# Reading side-chain replacements in a minibinder against an AB hydrolase-1 domain

The target is an AB hydrolase-1 domain-containing protein from Limnobacter sp. SAORIC-690, possibly just one domain of it. Its site is a broad, largely hydrophobic surface of helices, loops and a strand.

Target sequence: MLNPAGVKGAEHTAIGRAFADEGKIILAPTNFEEYEKVVNLCFNGKAPPMPGFMRKYFGRMSIKNKALLDRVFMEFVNPDANVSLNEMVEKTTVPLMVVWGDSDQLVHPSGLAVLKQAQPAIVDLMLENTGHCPMVERASLVYKAHLEFMPAS

Starting 69-residue binder: SEEAEAERFSREQMKSILRAARRSGAGFSDLDEIDEDALSNAELAWLLPFLILFSLAKGDSPFIFRRPS

Modelled complex:
């Protein structure tokens, strides 16, 4: 869809480097403050105001599922265990559009060039000053690109 | 308006990610309790980093947009 993960050969983000160098699992928060940092990281510091009841709910959900989230992150950073998007993109026979934010701090934007190299027919769109959630951060731009990519019948 | 259509598109993309996370996430019972039709766009947006992480755990990638045949 938009900012794909699991791209082999892409650079590592600060999150990926923190795990490799220090064993830190930033994407598995243990409290509300850490959860807020993850959300702000995803939206390049421009997350909408947190809904009041969501603070308690999603903080508890992250803490409750800590072990599972750690396992998910380990699969995300382990190249030997990952199902790679590179191979799927290379083998696909349908047209693809890939949208990426140039300030994505979760999955490094160099992944777009890697996927484009694997499948040159990709319609690629790199959005300036955009994080991991372009469909929220740049809704109008993504919608327009979608219309041009998939014209309505 | 075009802005209203873009907002509806954005909302549908967020809901699609939530549904994909549910399908891929055995053992994520708290996700099953969420009524995505009752959530505001801000509430859906605050779910996204969490939902994306769950979807990636199953090797699914809802982030590559495919043209339907």
């Amino acid at each position: 869809m938009l900012n794909p993960a699991g791209v082999k050969g892409a650079e590592h983000t600060a999150i990926g480097r923190a795990f490799a160098d220090e064993g830190k699992i930033i994407l598995a928060p243990t409290n509300f403050e850490e959860y807020e940092k993850v959300v702000n990281l995803c939206f390049n510091g421009k997350a909408p105001p947190m809904p009041g009841f969501m603070r308690k709910y999603f903080g508890r959900m992250s803490i409750k599922n800590k072990a599972l989230l750690d396992r998910v992150f380990m699969e995300f950073v382990n190249p030997d265990a990952n199902v790679s998007l590179n191979e799927m993109v290379e083998k696909t026979t349908v047209p693809l559009m890939v949208v990426w934010g140039d300030s994505d701090q979760l999955v490094h934007p160099s992944g777009l060039a890697v996927l484009k190299q694997a499948q040159p027919a990709i319609v690629d769109l790199m959005l300036e000053n955009t994080g991991h959630c372009p469909m929220v951060e740049r809704a109008s731009l993504v919608y327009k690109a979608h219309l041009e990519f998939m014209p309505a019948s | 308006s075009e802005e209203a259509e873009a907002e509806r598109f954005s909302r549908e993309q967020m809901k699609s990610i939530l549904r994909a996370a549910r399908r891929s996430g055995a053992g994520f019972s708290d996700l099953d309790e969420i009524d995505e039709d009752a959530l505001s766009n801000a509430e859906l947006a605050w779910l996204l980093p969490f939902l994306i992480l769950f979807s990636l755990a199953k090797g699914d990638s809802p982030f590559i947009f495919r043209r339907p045949s």

All structures and binding effects here come from a prediction model, not from experiments. Each mutant alters the incumbent, the best binder so far, and is compared with it.

## I17E/A42L/E43Y

What does I17E/A42L/E43Y do to the binder's first and third helices?

Prediction: Affinity is far lower. Binder Ile17 and Ala42 only graze the target, while Glu43 rests against target Pro51, Phe53 and Met54. The mutant has no reliable placement, so contacts cannot identify the cause.

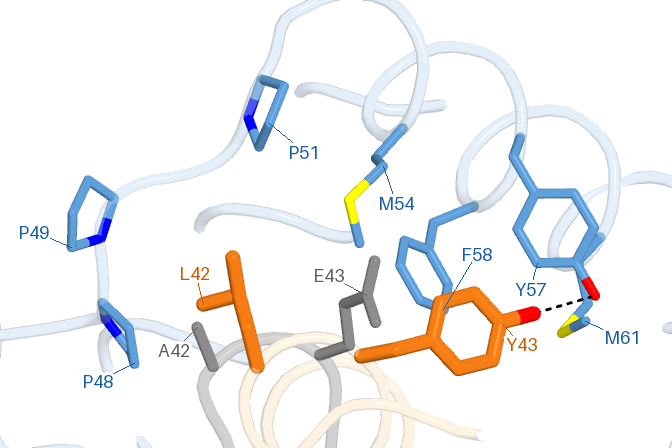
E43Y and A42L near target Pro48, Pro51 and Met54, with old side chains gray, new ones orange and target residues blue. Each close-up shows one of several predicted models, with close polar atoms joined by dashes; some don't hold up in repeat predictions, and the text doesn't count them.

## L53K

How does the third helix respond to L53K?

Prediction: Affinity falls steeply, and no dependable complex emerges. Binder Leu53 lies against target Leu27 and Leu69, where burying lysine's charge is probably costly.

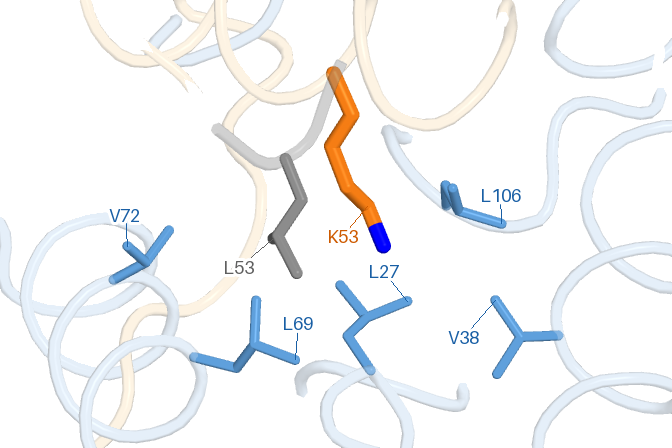
L53K laid onto the earlier pose, near target Leu27, Leu69 and Val72.

## R67H

What follows from R67H in the binder's tail?

Prediction: Affinity is about the same, and the incumbent stays. Histidine loses arginine's hydrogen bond to the target's Phe149 backbone but keeps the backbone pairing with Pro95 and the contacts with Phe149 and Met150, which apparently suffice.

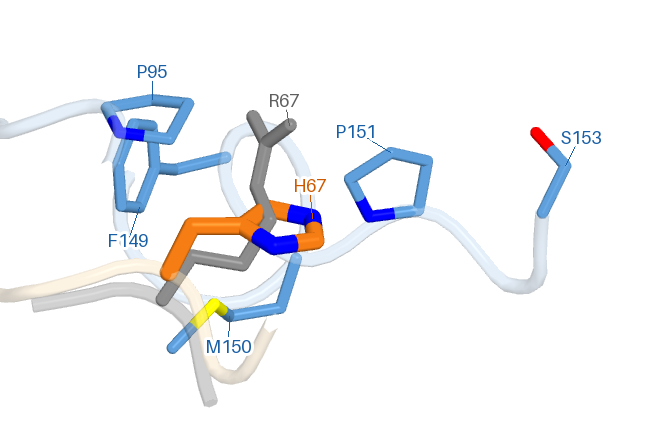
R67H beside target Pro95, Phe149 and Met150.

## F9N/D30W/R67W

How does F9N/D30W/R67W, spanning two helices and the tail, fare?

Prediction: The mutant has much lower affinity and no trustworthy pose. It removes the ring that meets target Val142, Tyr143 and His146, the carboxylate paired with target Lys64, and the tail arginine. Their effects cannot be separated.

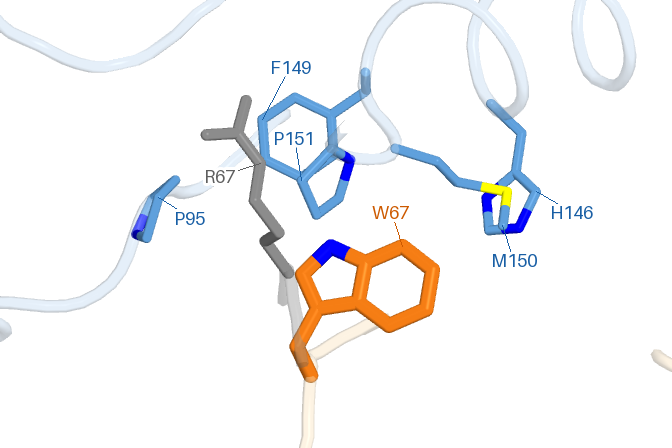
R67W near target Pro95, Phe149 and Met150.

## P68S

Does P68S, near the binder's end, matter?

Prediction: Affinity hardly moves, and the replacement is not kept. Proline touches target Met150 while serine finds no lasting partner, suggesting this contact is dispensable.

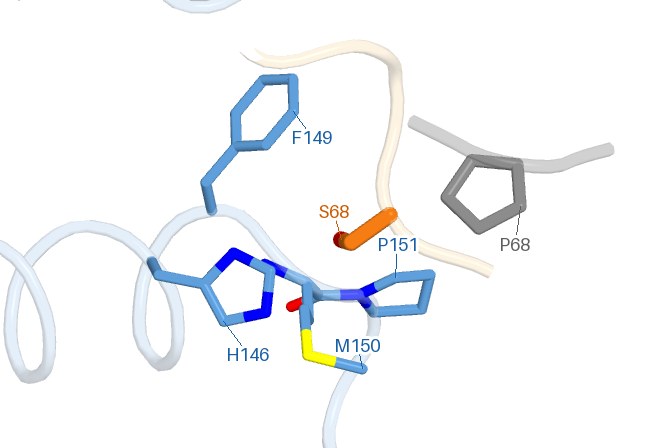
P68S near target Met150, with the old binder laid onto the new pose.

## E5M/L39M/E43D/P49Y

What happens with E5M/L39M/E43D/P49Y?

Prediction: Affinity is far lower, with no credible binding arrangement. Binder Pro49 nestles against target Val39, Cys42 and Phe43, where tyrosine may be too large, though the other replacements could also be responsible.

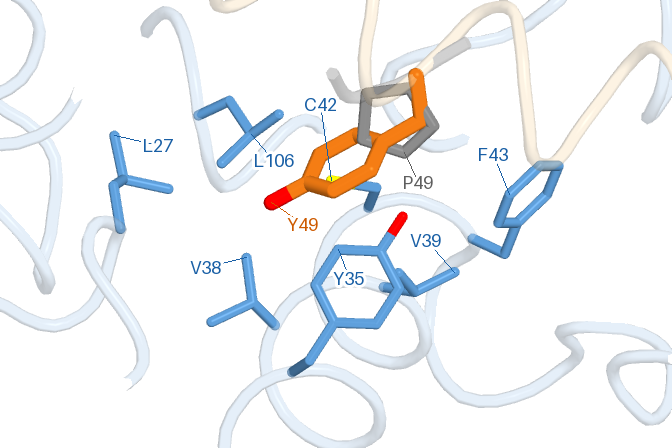
P49Y among target Val39, Cys42 and Phe43.

## F9H/D30Y/P62D

What is the effect of F9H/D30Y/P62D?

Prediction: Affinity is lower. Binder His9 gains a hydrogen bond to target His146 but leaves Val142. Binder Tyr30 forfeits the salt bridge to target Lys64, and position 62 still has no steady partner. The new bond apparently cannot offset the losses.

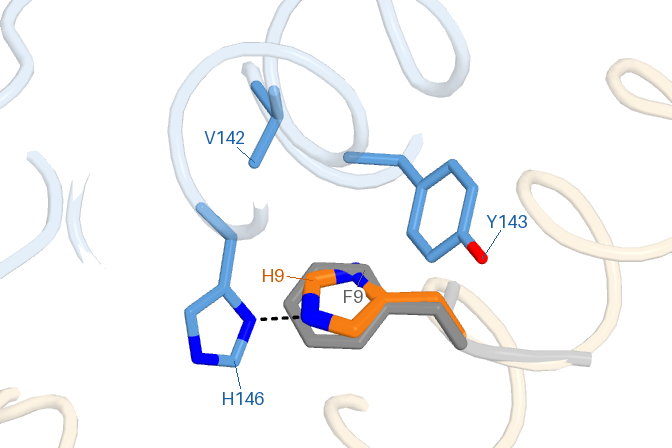
F9H beside target Val142, Tyr143 and His146.

## E5A/S10A/L39E

How does E5A/S10A/L39E, in the first helix and a loop, compare?

Prediction: Affinity is essentially unchanged, so the incumbent remains. The alanines give up hydrogen bonds to target Tyr143 and the Met135 backbone, and binder position 39 loses only glancing contacts. These interactions seem optional, although gains elsewhere may compensate.

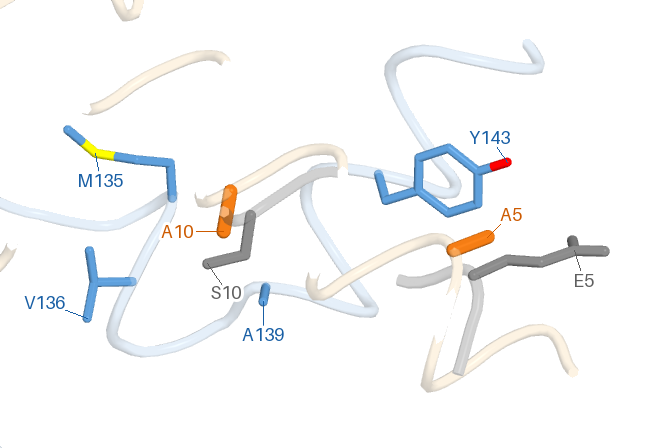
S10A and E5A near target Met135, Ala139 and Tyr143.

## E43L/L53A/F63L

What does E43L/L53A/F63L do to the third helix and strand?

Prediction: Affinity drops sharply, and the binder has no convincing placement. Alanine at binder position 53 could leave a cavity beside target Leu27 and Leu69, but that replacement is not isolated.

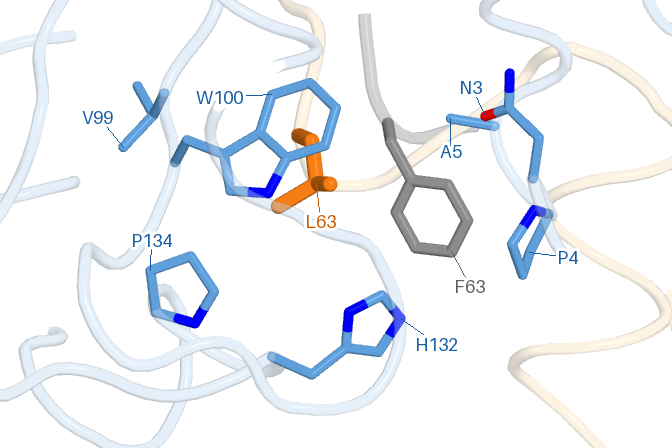
F63L near target Asn3, Val99 and His132.

## L47S/F63Y/I64A

How does L47S/F63Y/I64A change binding?

Prediction: Lower affinity results. Binder Ser47 still reaches target Phe58, but Tyr63 loses the backbone pairing with target Met1 and Leu2, and Ala64 no longer reaches target Leu96 and Val98. Binder Phe65 also loses its backbone bond to target Met97, suggesting a loosened strand.

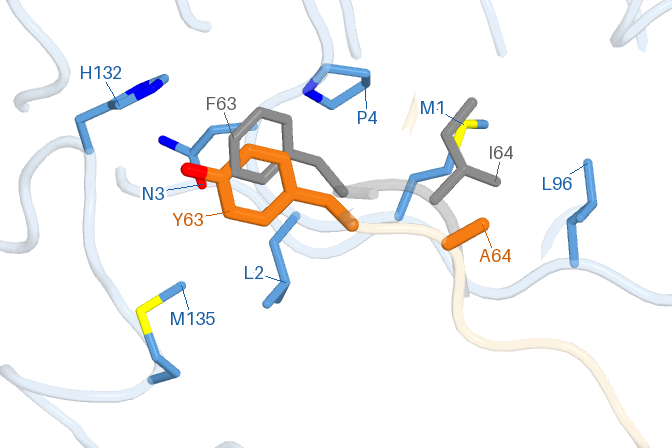
F63Y and I64A near target Met1, Leu2 and Leu96.

## W46H

What comes of W46H in the third helix?

Prediction: Affinity is higher, making this the incumbent. Histidine has fewer neighbours than tryptophan, but keeps the hydrogen bonds to target Tyr35 and Pro48, stays against Met50 and adds Phe58. The smaller ring may let the helix seat more comfortably.

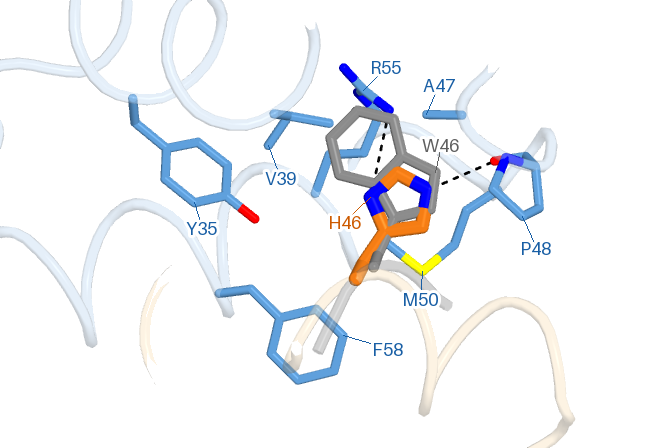
W46H among target Tyr35, Pro48, Met50 and Phe58.

## E7Q/I17M/F54Y/F63L

What does E7Q/I17M/F54Y/F63L do to this His46 binder?

Prediction: Affinity rises, and all four replacements carry forward. Binder position 63, now paired with the target's Val99 backbone, trades His132 for Pro134 and Met135, a nonpolar patch that plausibly suits leucine. Binder Tyr54 keeps target Val72 but leaves Leu68 and Leu69, while positions 7 and 17 remain marginal. No single replacement can take the credit.

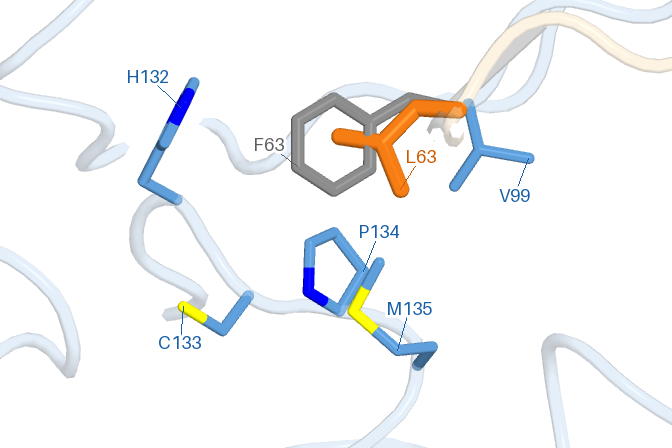
F63L beside target Val99, Pro134 and Met135.

## H46K/F50Y/F65Y

How does H46K/F50Y/F65Y fare across the third helix and strand?

Prediction: Affinity is much lower. Binder Lys46 keeps similar neighbours, and Tyr50 adds hydrogen bonds to target Ser62. Binder Tyr65, however, loses target His146 and Phe149. The added lysine charge or either hydroxyl may be unwelcome in these largely nonpolar surroundings.

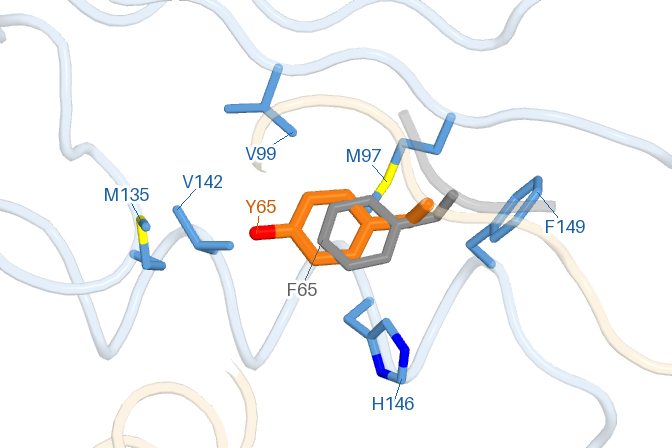
F65Y among target Met97, Val142, His146 and Phe149.

## F65T

What does F65T do in the strand?

Prediction: A far lower affinity follows. Threonine still touches target Met97 and Phe149 but loses Val99, Val142, His146 and the backbone bond to Met97. Phenylalanine probably anchors the strand by filling this pocket.

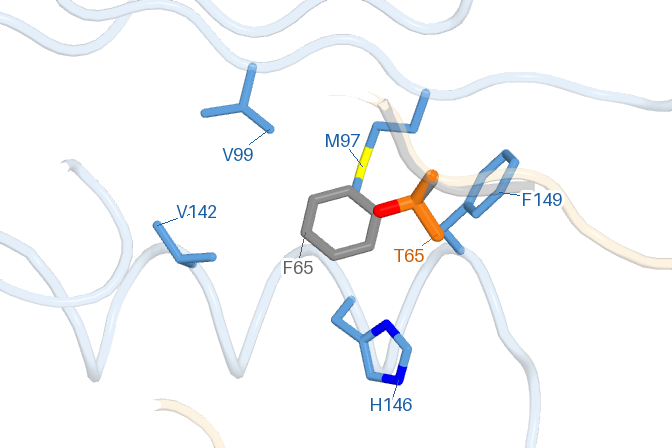
F65T near target Met97, Val99 and Phe149.

## E5R/F50V/P62A

What results from E5R/F50V/P62A?

Prediction: The mutant has higher affinity and becomes the incumbent. Binder Arg5 lies against target Tyr143 without glutamate's hydrogen bond, Val50 only brushes target Ser62 and Leu69, and position 62 moves from target Met135 to Trp100. Binder Leu48 also gains target Phe43. These contacts do not clearly explain the improvement.

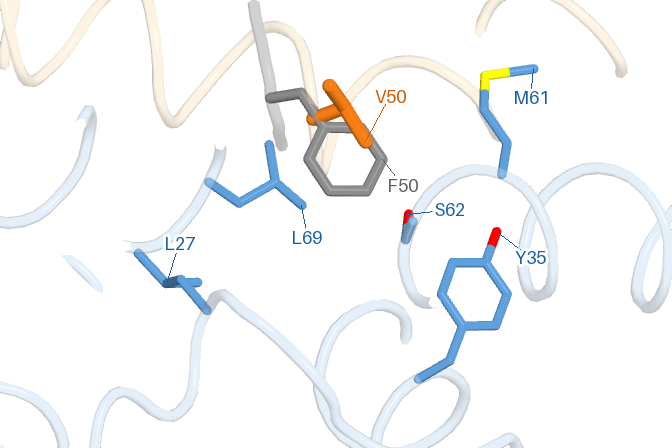
F50V near target Ser62 and Leu69.

## E2R/Q13A/P49I/F65W

How does the binder respond to E2R/Q13A/P49I/F65W?

Prediction: Affinity is far lower. Binder Arg2 stays peripheral, Ala13 loses target Met135, Ile49 trades target Val39 for Tyr35 and Phe43, and Trp65 leaves target Val99 and Phe149. The binder shifts, breaking its Asp30 salt bridge to target Lys64. Extra bulk at 49 or 65 may be responsible.

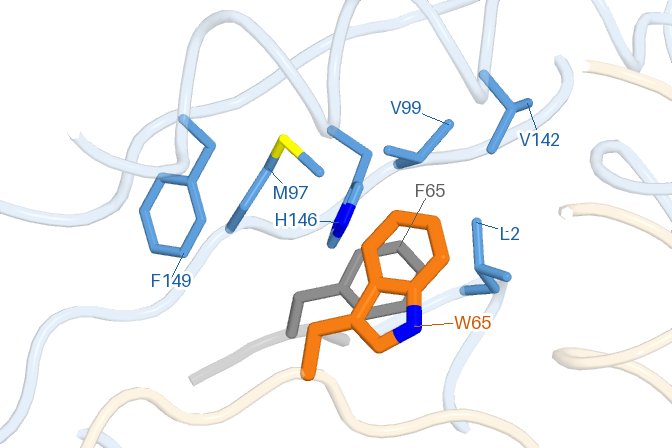
F65W among target Leu2, Met97, Val142 and His146.

## The resulting binder

The best design carries E5R/E7Q/I17M/W46H/F50V/F54Y/P62A/F63L. Its predicted affinity is far higher than the starting binder's, and its interface is modelled with confidence.

Final sequence: SEEARAQRFSREQMKSMLRAARRSGAGFSDLDEIDEDALSNAELAHLLPVLILYSLAKGDSALIFRRPS

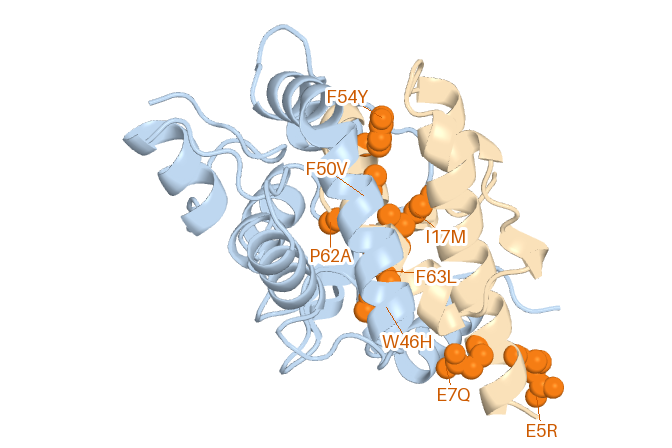
The final complex, with the target pale blue, the binder pale orange and changed side chains as orange spheres.

## What the target wants

The predictions favor a nonpolar third helix and a well-anchored strand. The clearest preferences are binder Leu53 against target Leu27, Leu69, Val72 and Phe73; Phe65 against target Met97, Val99, Val142, His146 and Phe149; and histidine rather than tryptophan at binder position 46, beside target Met50 and Phe58.

Combined replacements suggest, less firmly, keeping binder Phe9, compact Pro49, aliphatic Leu63 and Ile64, and Asp30 opposite target Lys64. Binder position 50 accepts a small hydrophobe, while 5, 10, 39, 67 and 68 tolerate some change.

The predictions argue against lysine at binder position 53 and threonine at 65, and more tentatively against shrinking 53 or enlarging 49 or 65. Extra hydrogen bonds do not reliably make up for lost hydrophobic fit.